Engineer: The target is peptide-methionine (R)-S-oxide reductase from Alphaproteobacteria.

Target sequence: MKQALNRRRFLKGTAIATAGMTMSHTASADLVAGQDGYPYEITKTDAEWRAQLGDFAFGILREGKTEPEGSSPMLEDKRAGHFECKGCDLPLYQSIFRVYPGKGWVFFRVAEPNSLLAGIDGPNGATMDPNFNALLEGTPELGELFSIEVHCRRCGSHMGHILPIKGQALHCIDGTSLNLVPA

Starting binder: MKKIVEESETLVEALIEMYNNGVIVFKDPQSIIQGIKLLWALEQKAKEKEIKKRFKKLVIALLNLLKQIIKDQKADVEEQYEKLKKEALS

Modelled complex:
């Protein structure tokens, strides 16, 4: 199987010092935890993440769930500042790029440099859903066919998706995945 | 299919821009390969010649992105090799 790209990404993504300093299979633990095998800078057990985040946020950040539409208090919090990953405090978004398209999640036009990992997802979070061909026989919306999933580069916590909204590619982010740091 | 190709263009262009600007990286190029396969299936399904052409352009754009990702990752490893070699042999 073609492992060259994953191994190359592993070397770049972990920084040589981080990979060389661990006495354990911490990078392998990310793989075991259902992550994509990427050597995140911060790794914790599910129990440690759950203790830090609580059950609800754990489901979103670590299990990739989407919060109910309109449910996050962050929707009403319009203070200037920046937004960090709730799991690891990596800066991800600036408030000056936040937009309000009338949808029930937190939206941004652009993220901080080197803040996100991305992938193309299929329906139900799978890249190749076995029902894909059946969806094509109907009149699907693009989000039923695929979207771009984004998660924190440092700890792998799920943030949300990039979606085409009114001709723009907007970051549609779970408010639960973010902490606002006021200016 | 016209709405789908328009939205696909929006996403693919944004993806390429974000990669080129250093906003995102890809953990696994397999997701790009899957995106290529999805767009190719949409091209084959589309009946209008101009819509098929637009999907084909997106397939080619993702193929070019994949090629660039491979090139960038190779260059990074080569740079690290040269640095380690110089340090180890100095």
């Amino acid at each position: 199987m073609k492992q060259a790209l994953n191994r190359r990404r592993f070397l770049k993504g972990t920084a040589i010092a981080t990979a060389g300093m661990t006495m354990s299979h911490t990078a392998s633990a990310d793989l075991v935890a259902g992550q994509d095998g990427y050597p995140y800078e911060i790794t914790k057990t599910d129990a440690e993440w759950r203790a830090q985040l609580g059950d609800f946020a754990f489901g979103i950040l670590r299990e990739g769930k989407t919060e109910p539409e309109g449910s996050s208090p962050m929707l009403e919090d319009k203070r200037a500042g920046h937004f960090e990953c709730k799991g690891c405090d990596l800066p991800l978004y600036q408030s000056i790029f936040r937009v309000y398209p009338g949808k029930g999640w937190v939206f941004f036009r652009v993220a901080e440099p080197n803040s996100l990992l991305a992938g193309i997802d299929g329906p139900n979070g799978a890249t190749m859903d076995p029902n894909f061909n059946a969806l094509l026989e109907g009149t699907p919306e693009l989000g039923e066919l695929f979207s771009i999933e984004v998660h924190c580069r440092r700890c792998g916590s799920h943030m949300g998706h990039i979606l085409p909204i009114k001709g723009q590619a907007l970051h549609c982010i779970d408010g639960t995945s973010l902490n606002l740091v006021p200016a | 299919m016209k709405k789908i190709v328009e939205e696909s263009e929006t996403l693919v262009e944004a993806l390429i821009e974000m990669y080129n600007n250093g906003v995102i990286v890809f953990k696994d190029p397999q997701s790009i390969i899957q995106g290529i396969k999805l767009l190719w299936a949409l091209e084959q399904k589309a009946k209008e010649k101009e819509i098929k052409k637009r999907f084909k352009k997106l397939v080619i754009a993702l193929l070019n992105l994949l090629k660039q990702i491979i090139k960038d990752q190779k260059a990074d490893v080569e740079e690290q090799y040269e640095k380690l070699k110089k340090e180890a042999l100095s």

All structures and binding outcomes here are predictions, with no experiments behind them.

The first step makes the binder replacements F26Y and V77L, both in loops. Phe26 rests against target Ala118, while Val77 has no lasting contact. True or false: this variant is predicted to bind less tightly than the start.

Analyst: False; predicted binding is roughly equal, so the start remains the incumbent. Tyr26 still meets target Ala118 and Leu77 makes no stable contact. The binder shifts, and its Val25 loses a backbone hydrogen bond to that alanine.

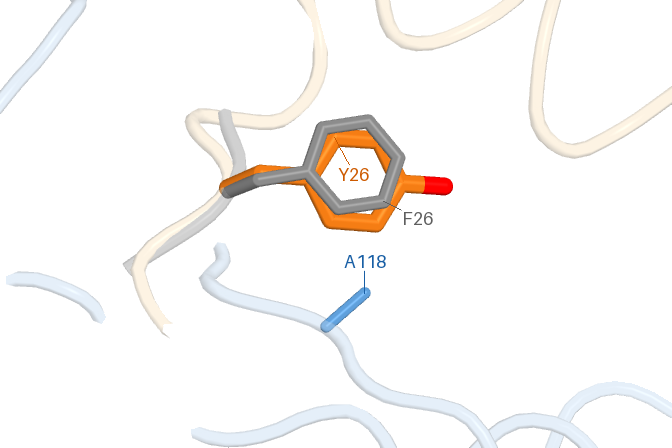
F26Y beside target Ala118, with the old side chain gray, the new one orange and the target blue. These views use one predicted model apiece and draw its polar contacts as dashes; the text follows the consensus of the predictions, so the two can differ.

Engineer: Next come V25K and K27V. In the binder's loop, Val25 touches target Leu117 and pairs backbones with Leu116 and Ala118. Lys27 contacts target Tyr38 and Leu117, salt-bridges Asp36 and hydrogen-bonds to His151. Is this variant a poorer binder?

Analyst: No, it is predicted to be better and becomes the incumbent. The binder repositions, with Lys25 against target Asn114 and Val27 against Ala118. Binder Ile24 and Phe26 gain target Leu117 and Tyr38 respectively. This nonpolar packing may outweigh the lost polar bonds, though neither replacement can be credited alone.

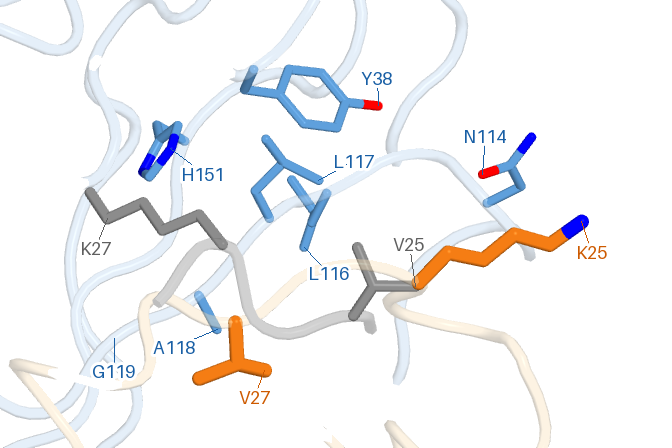
V25K and K27V near target Tyr38, Asn114, Leu117 and Ala118.

Engineer: Now E7K, A14D, L38F and L62V, all in helices. Glu7 touches target Leu142 and Pro164, Ala14 grazes target Ala169, Leu38 meets target Thr127, Phe132, Leu145 and Phe146, and Leu62 meets target Ile120. Is binding lost?

Analyst: Yes, predicted binding declines sharply, and the incumbent stays. No reliable bound arrangement emerges, so contacts cannot explain the loss.

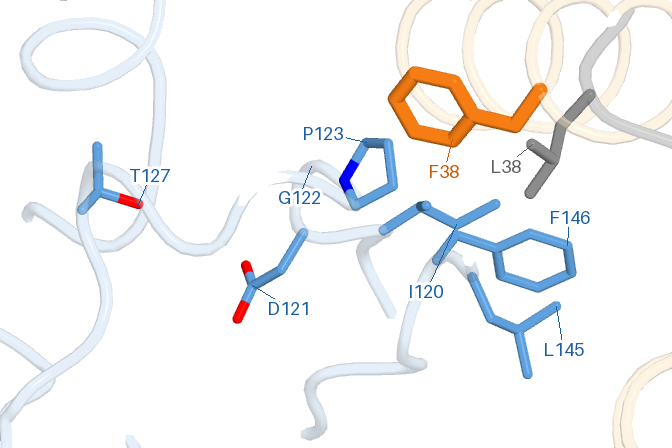
L38F near target Thr127, Leu145 and Phe146.

Engineer: Leu11, in the binder's first helix, sits among target Leu142, Phe146, Ile148, Ile162, Leu163 and Pro164. Is L11W likely to be harmful?

Analyst: Yes, it is predicted to be very harmful and is dropped. Trp11 gains target Leu145 but loses Leu142, Ile162 and Leu163. The binder moves, breaking hydrogen bonds from its Val23 and Ser31 to target Asn114 and Ile120. The indole is probably too bulky for this hydrophobic pocket.

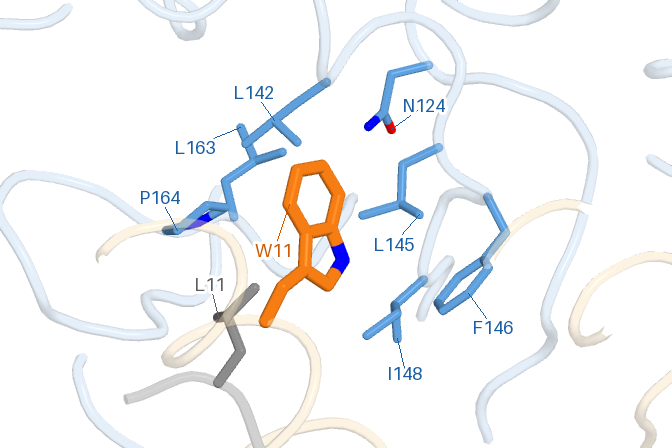
L11W among target Leu142, Phe146, Ile148 and Pro164.

Engineer: Consider K25M, F26Y, D28N and L38N. Lys25 touches target Asn114, Phe26 touches target Tyr38 and Leu117, and Asp28 skims target Ala118. Leu38 covers the patch around target Phe146. Would these leave binding any different?

Analyst: Yes, much weaker in the prediction, so none is kept. In a shifted complex, Met25 meets target Leu117, Tyr26 hydrogen-bonds to the target's Asp36 backbone, and Asn28 disengages. Asn38 only brushes target Pro123 and Asn124. Abandoning that hydrophobic patch is a plausible cause, though not an isolated one.

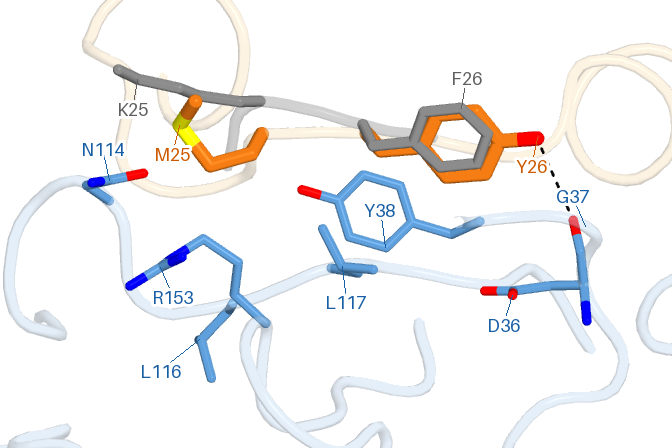
K25M and F26Y near target Asp36, Tyr38, Asn114 and Leu117.

Engineer: Then L11V, A14R, L39R and L62F. Leu11 fills its pocket, Ala14 lies just beside target Ala169, Leu39 contacts target Phe146, and Leu62 contacts target Ile120. Weaker or stronger?

Analyst: Far weaker, as computed, and the incumbent holds. The binder cannot be placed with confidence. Putting large, charged arginines against nonpolar surface could be costly, but there are no contacts to confirm that.

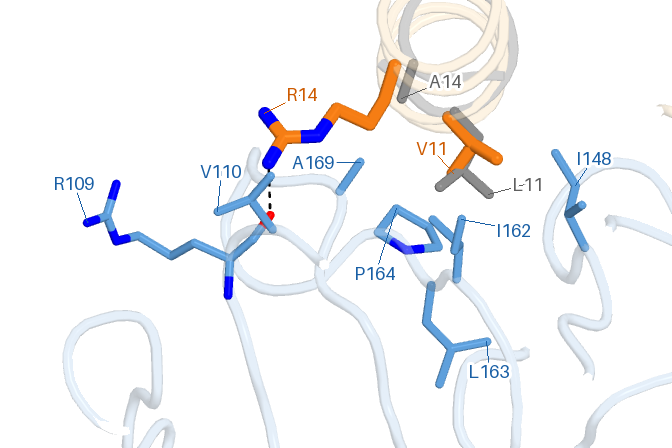
L11V and A14R near target Ile148, Ile162, Pro164 and Ala169.

Engineer: This step combines S8Y, T10V, L15E and D28Q. Ser8 grazes target Leu142 and Phe146, Thr10 meets target Pro164, Gln168 and Ala169, Leu15 meets target Ile120 and Ile148, and Asp28 skims target Ala118. True or false: the variant binds less tightly than the incumbent.

Analyst: True, predicted binding is far weaker, and it is discarded. Tyr8 hydrogen-bonds to the target's Phe146 backbone, Val10 adds target Gly167 and Gln28 reaches target Asp36. However, Glu15 hardly engages, and the displaced binder loses Ser31's bond to target Ile120. A carboxylate probably suits those isoleucines poorly.

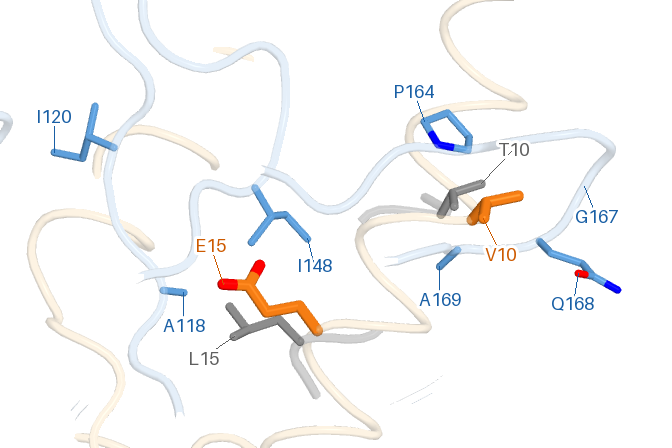
T10V and L15E near target Ile120, Ile148, Pro164 and Gln168.

Engineer: K74G changes a binder loop residue with no stable target contact. Is this a poorer binder?

Analyst: No, it is modelled as a better one and becomes the incumbent. Gly74 makes no stable contact either. Binder Ile4 gains target Pro140, but the contacts do not clearly explain the improvement.

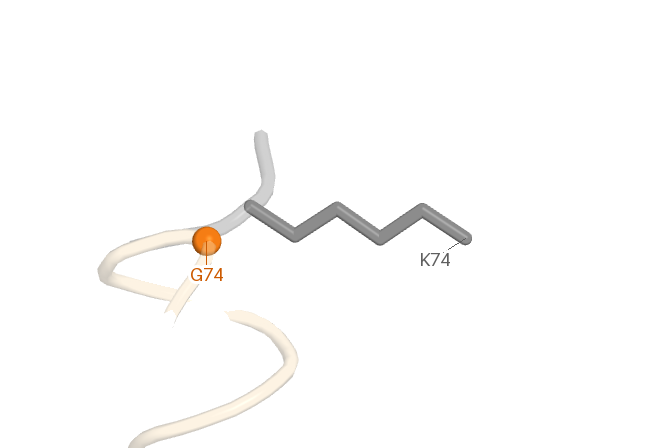
K74G, with no target residue near enough to draw.

Engineer: Met18, in the binder's first helix, lies against target Ile162, and Leu62 now only grazes target Ile120. Is binding lost with M18D and L62K?

Analyst: Yes, computed binding declines, so the incumbent stays. Asp18 only brushes target Ile162 and His171, and Lys62 disengages. The shifted binder gains backbone bonds to target Leu116, but its Ile4, Glu7 and Leu15 lose contacts. Aspartate may be too short to replace methionine here.

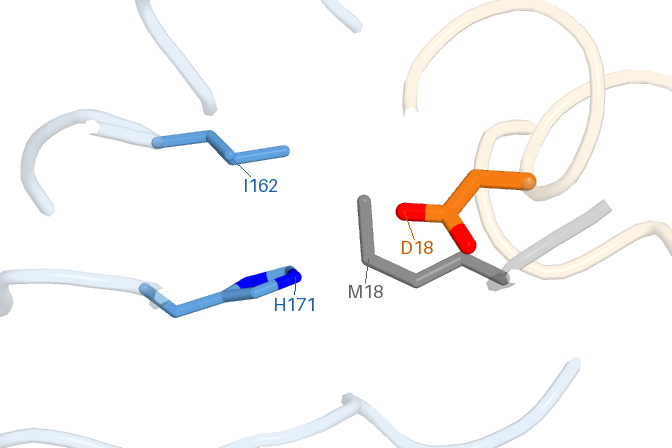
M18D beside target Ile162 and His171.

Engineer: Next are M18Q, V23T, Q30E and G35L. Met18 touches target Ile162 and Val23 pairs backbones with target Asn114. In the binder's second helix, Gln30 has no lasting contact and Gly35 scarcely reaches target Ile120. Are they likely to be harmful?

Analyst: No, they are predicted to be beneficial, and all carry forward. Gln18 hydrogen-bonds to target His171. Thr23 touches target Ala111 and pairs backbones with Ser115 and Leu116, while binder Lys25 also bonds to Leu116. Leu35 spans target Ile120 and Phe146, and Glu30 stays unengaged. Filling a hydrophobic gap and extending the hydrogen bonding may both help, but their shares are unknown.

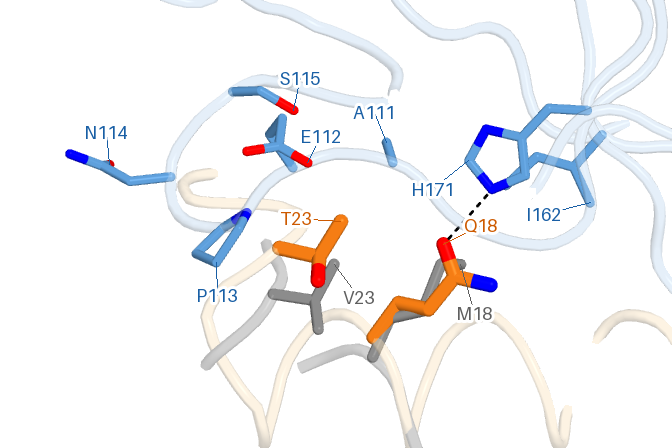
M18Q and V23T near target Ala111, Ser115, Ile162 and His171.

Engineer: What about L11M, L15I, I24M and L39I? Leu11 occupies its pocket, Leu15 touches target Ile148, Ile24 touches target Leu117 and Ala118, and Leu39 grazes target Phe146. Would binding differ from the incumbent's?

Analyst: Yes, it is expected to be weaker, so they are dropped. Met11 adds target Leu142, Ile15 adds target Ile120, Met24 trades target Leu117 for Ile120 and Ile148, and Ile39 remains marginal. Yet binder Thr23 loses its backbone bonds. The new shapes may pull the loop out of alignment despite staying hydrophobic.

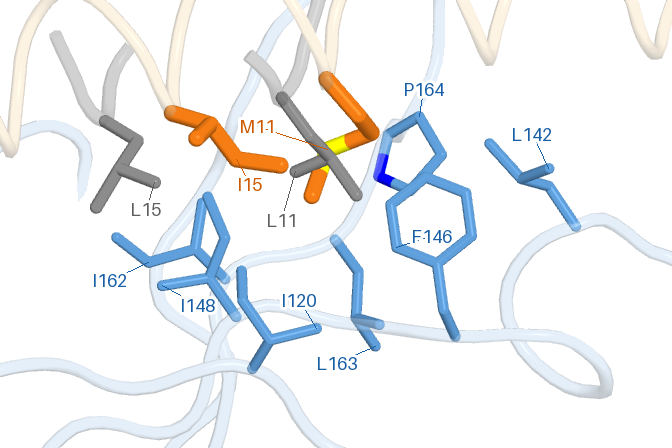
L11M and L15I near target Ile120, Leu142, Ile148 and Ile162.

Engineer: Binder Gln18 bonds to target His171, and Leu35 lies across target Ile120 and Phe146. Weaker or stronger with Q18N and L35M?

Analyst: Weaker, by prediction, and the incumbent stands. Met35 keeps the same partners, but Asn18 loses the hydrogen bond, and binder Ser8, Ile32 and Lys37 lose contacts. Being a methylene shorter, asparagine probably lacks the reach, although methionine may also contribute.

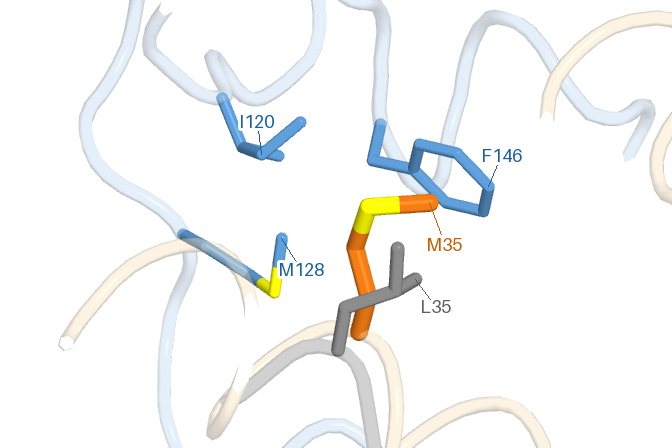
L35M near target Ile120, Met128 and Phe146.

Engineer: Now T10V and F26W. Thr10 meets target Pro164, Gln168 and Ala169. Phe26 touches target Tyr38 and Leu117 and pairs backbones with Ala118. True or false: this variant binds less tightly.

Analyst: False; computed binding is about equal, and the incumbent is retained. Val10 adds target Gly167 and Trp26 keeps the same contacts, suggesting that both sites have some latitude.

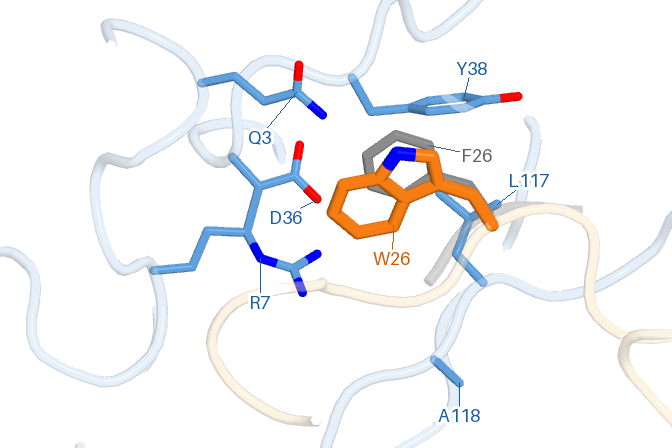
F26W near target Tyr38, Leu117 and Ala118.

Engineer: Take L11Q, G22K, F26Y and L38Q. Leu11 is in its pocket, Gly22 pairs backbones with target Asn114, and Phe26 sits as just described. Leu38 contacts target Met128, Phe132, Leu145 and Phe146. Is this a poorer binder?

Analyst: Yes, it is predicted to be poorer and is set aside. Lys22 and Tyr26 preserve their contacts. Gln11 loses target Ile162 and Leu163, while Gln38 only skims target Pro123, Leu145 and Phe146. Polar amides at these hydrophobic sites are the likeliest cause.

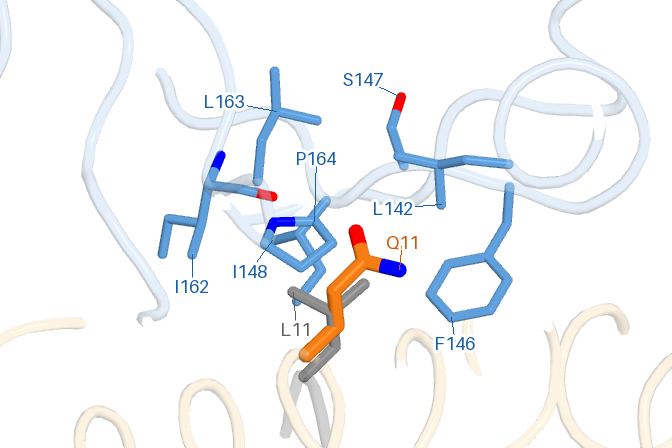
L11Q among target Phe146, Ile148, Ile162 and Pro164.

Engineer: Binder Gly22 has that backbone bond to target Asn114, and Ile32, in the second helix, leans on target Ile120. Is binding lost with G22K and I32H?

Analyst: No, predicted binding is preserved, and the incumbent stays. Lys22 keeps the bond, presumably because it needs only backbone atoms. His32 makes faint contact with target Ile120, and binder Lys25 and Ser31 lose some packing at no evident net cost.

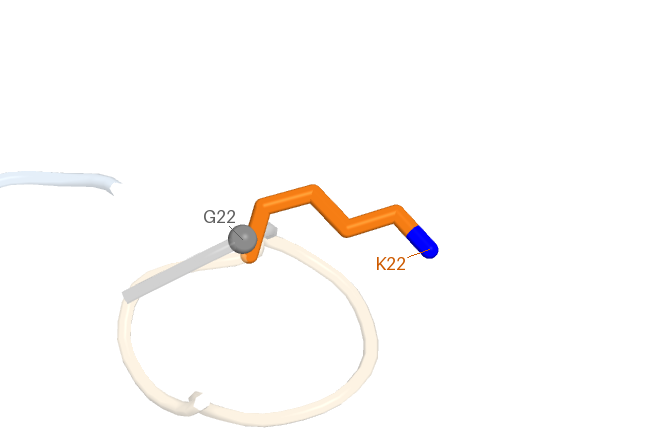
G22K, with no target residue within drawing distance.

Engineer: Which design comes out best, and what does this target want?

Analyst: The best carries M18Q, V23T, V25K, K27V, Q30E, G35L and K74G. It is predicted to bind far better than the start, with a confidently modelled interface.

Final binder: MKKIVEESETLVEALIEQYNNGTIKFVDPESIIQLIKLLWALEQKAKEKEIKKRFKKLVIALLNLLKQIIKDQGADVEEQYEKLKKEALS

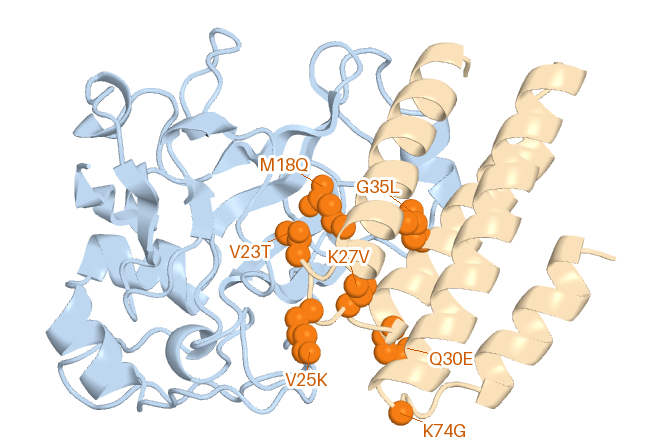
The final complex, with the target pale blue, the binder pale orange and side chains that differ from the start as orange spheres.

Analyst: The predictions favor leucines at binder positions 11, 15, 35 and 38, covering the hydrophobic surface around target Ile120, Phe146, Ile148 and Ile162. They also favor a loop, positions 22 to 28, whose backbone pairs with the target from Asn114 to Ala118, with Thr23, Ile24 and an aromatic residue at 26. Binder Gln18 has the length to reach target His171, and Ser31 bonds to the target's Ile120 backbone. Binder positions 10, 22 and 32 appear more tolerant.

They disfavor tryptophan at 11 most clearly. From combined replacements, they also argue against polar or charged residues at 11, 15 and 38, short side chains at 18, and even hydrophobic swaps that cost the loop its backbone pairing.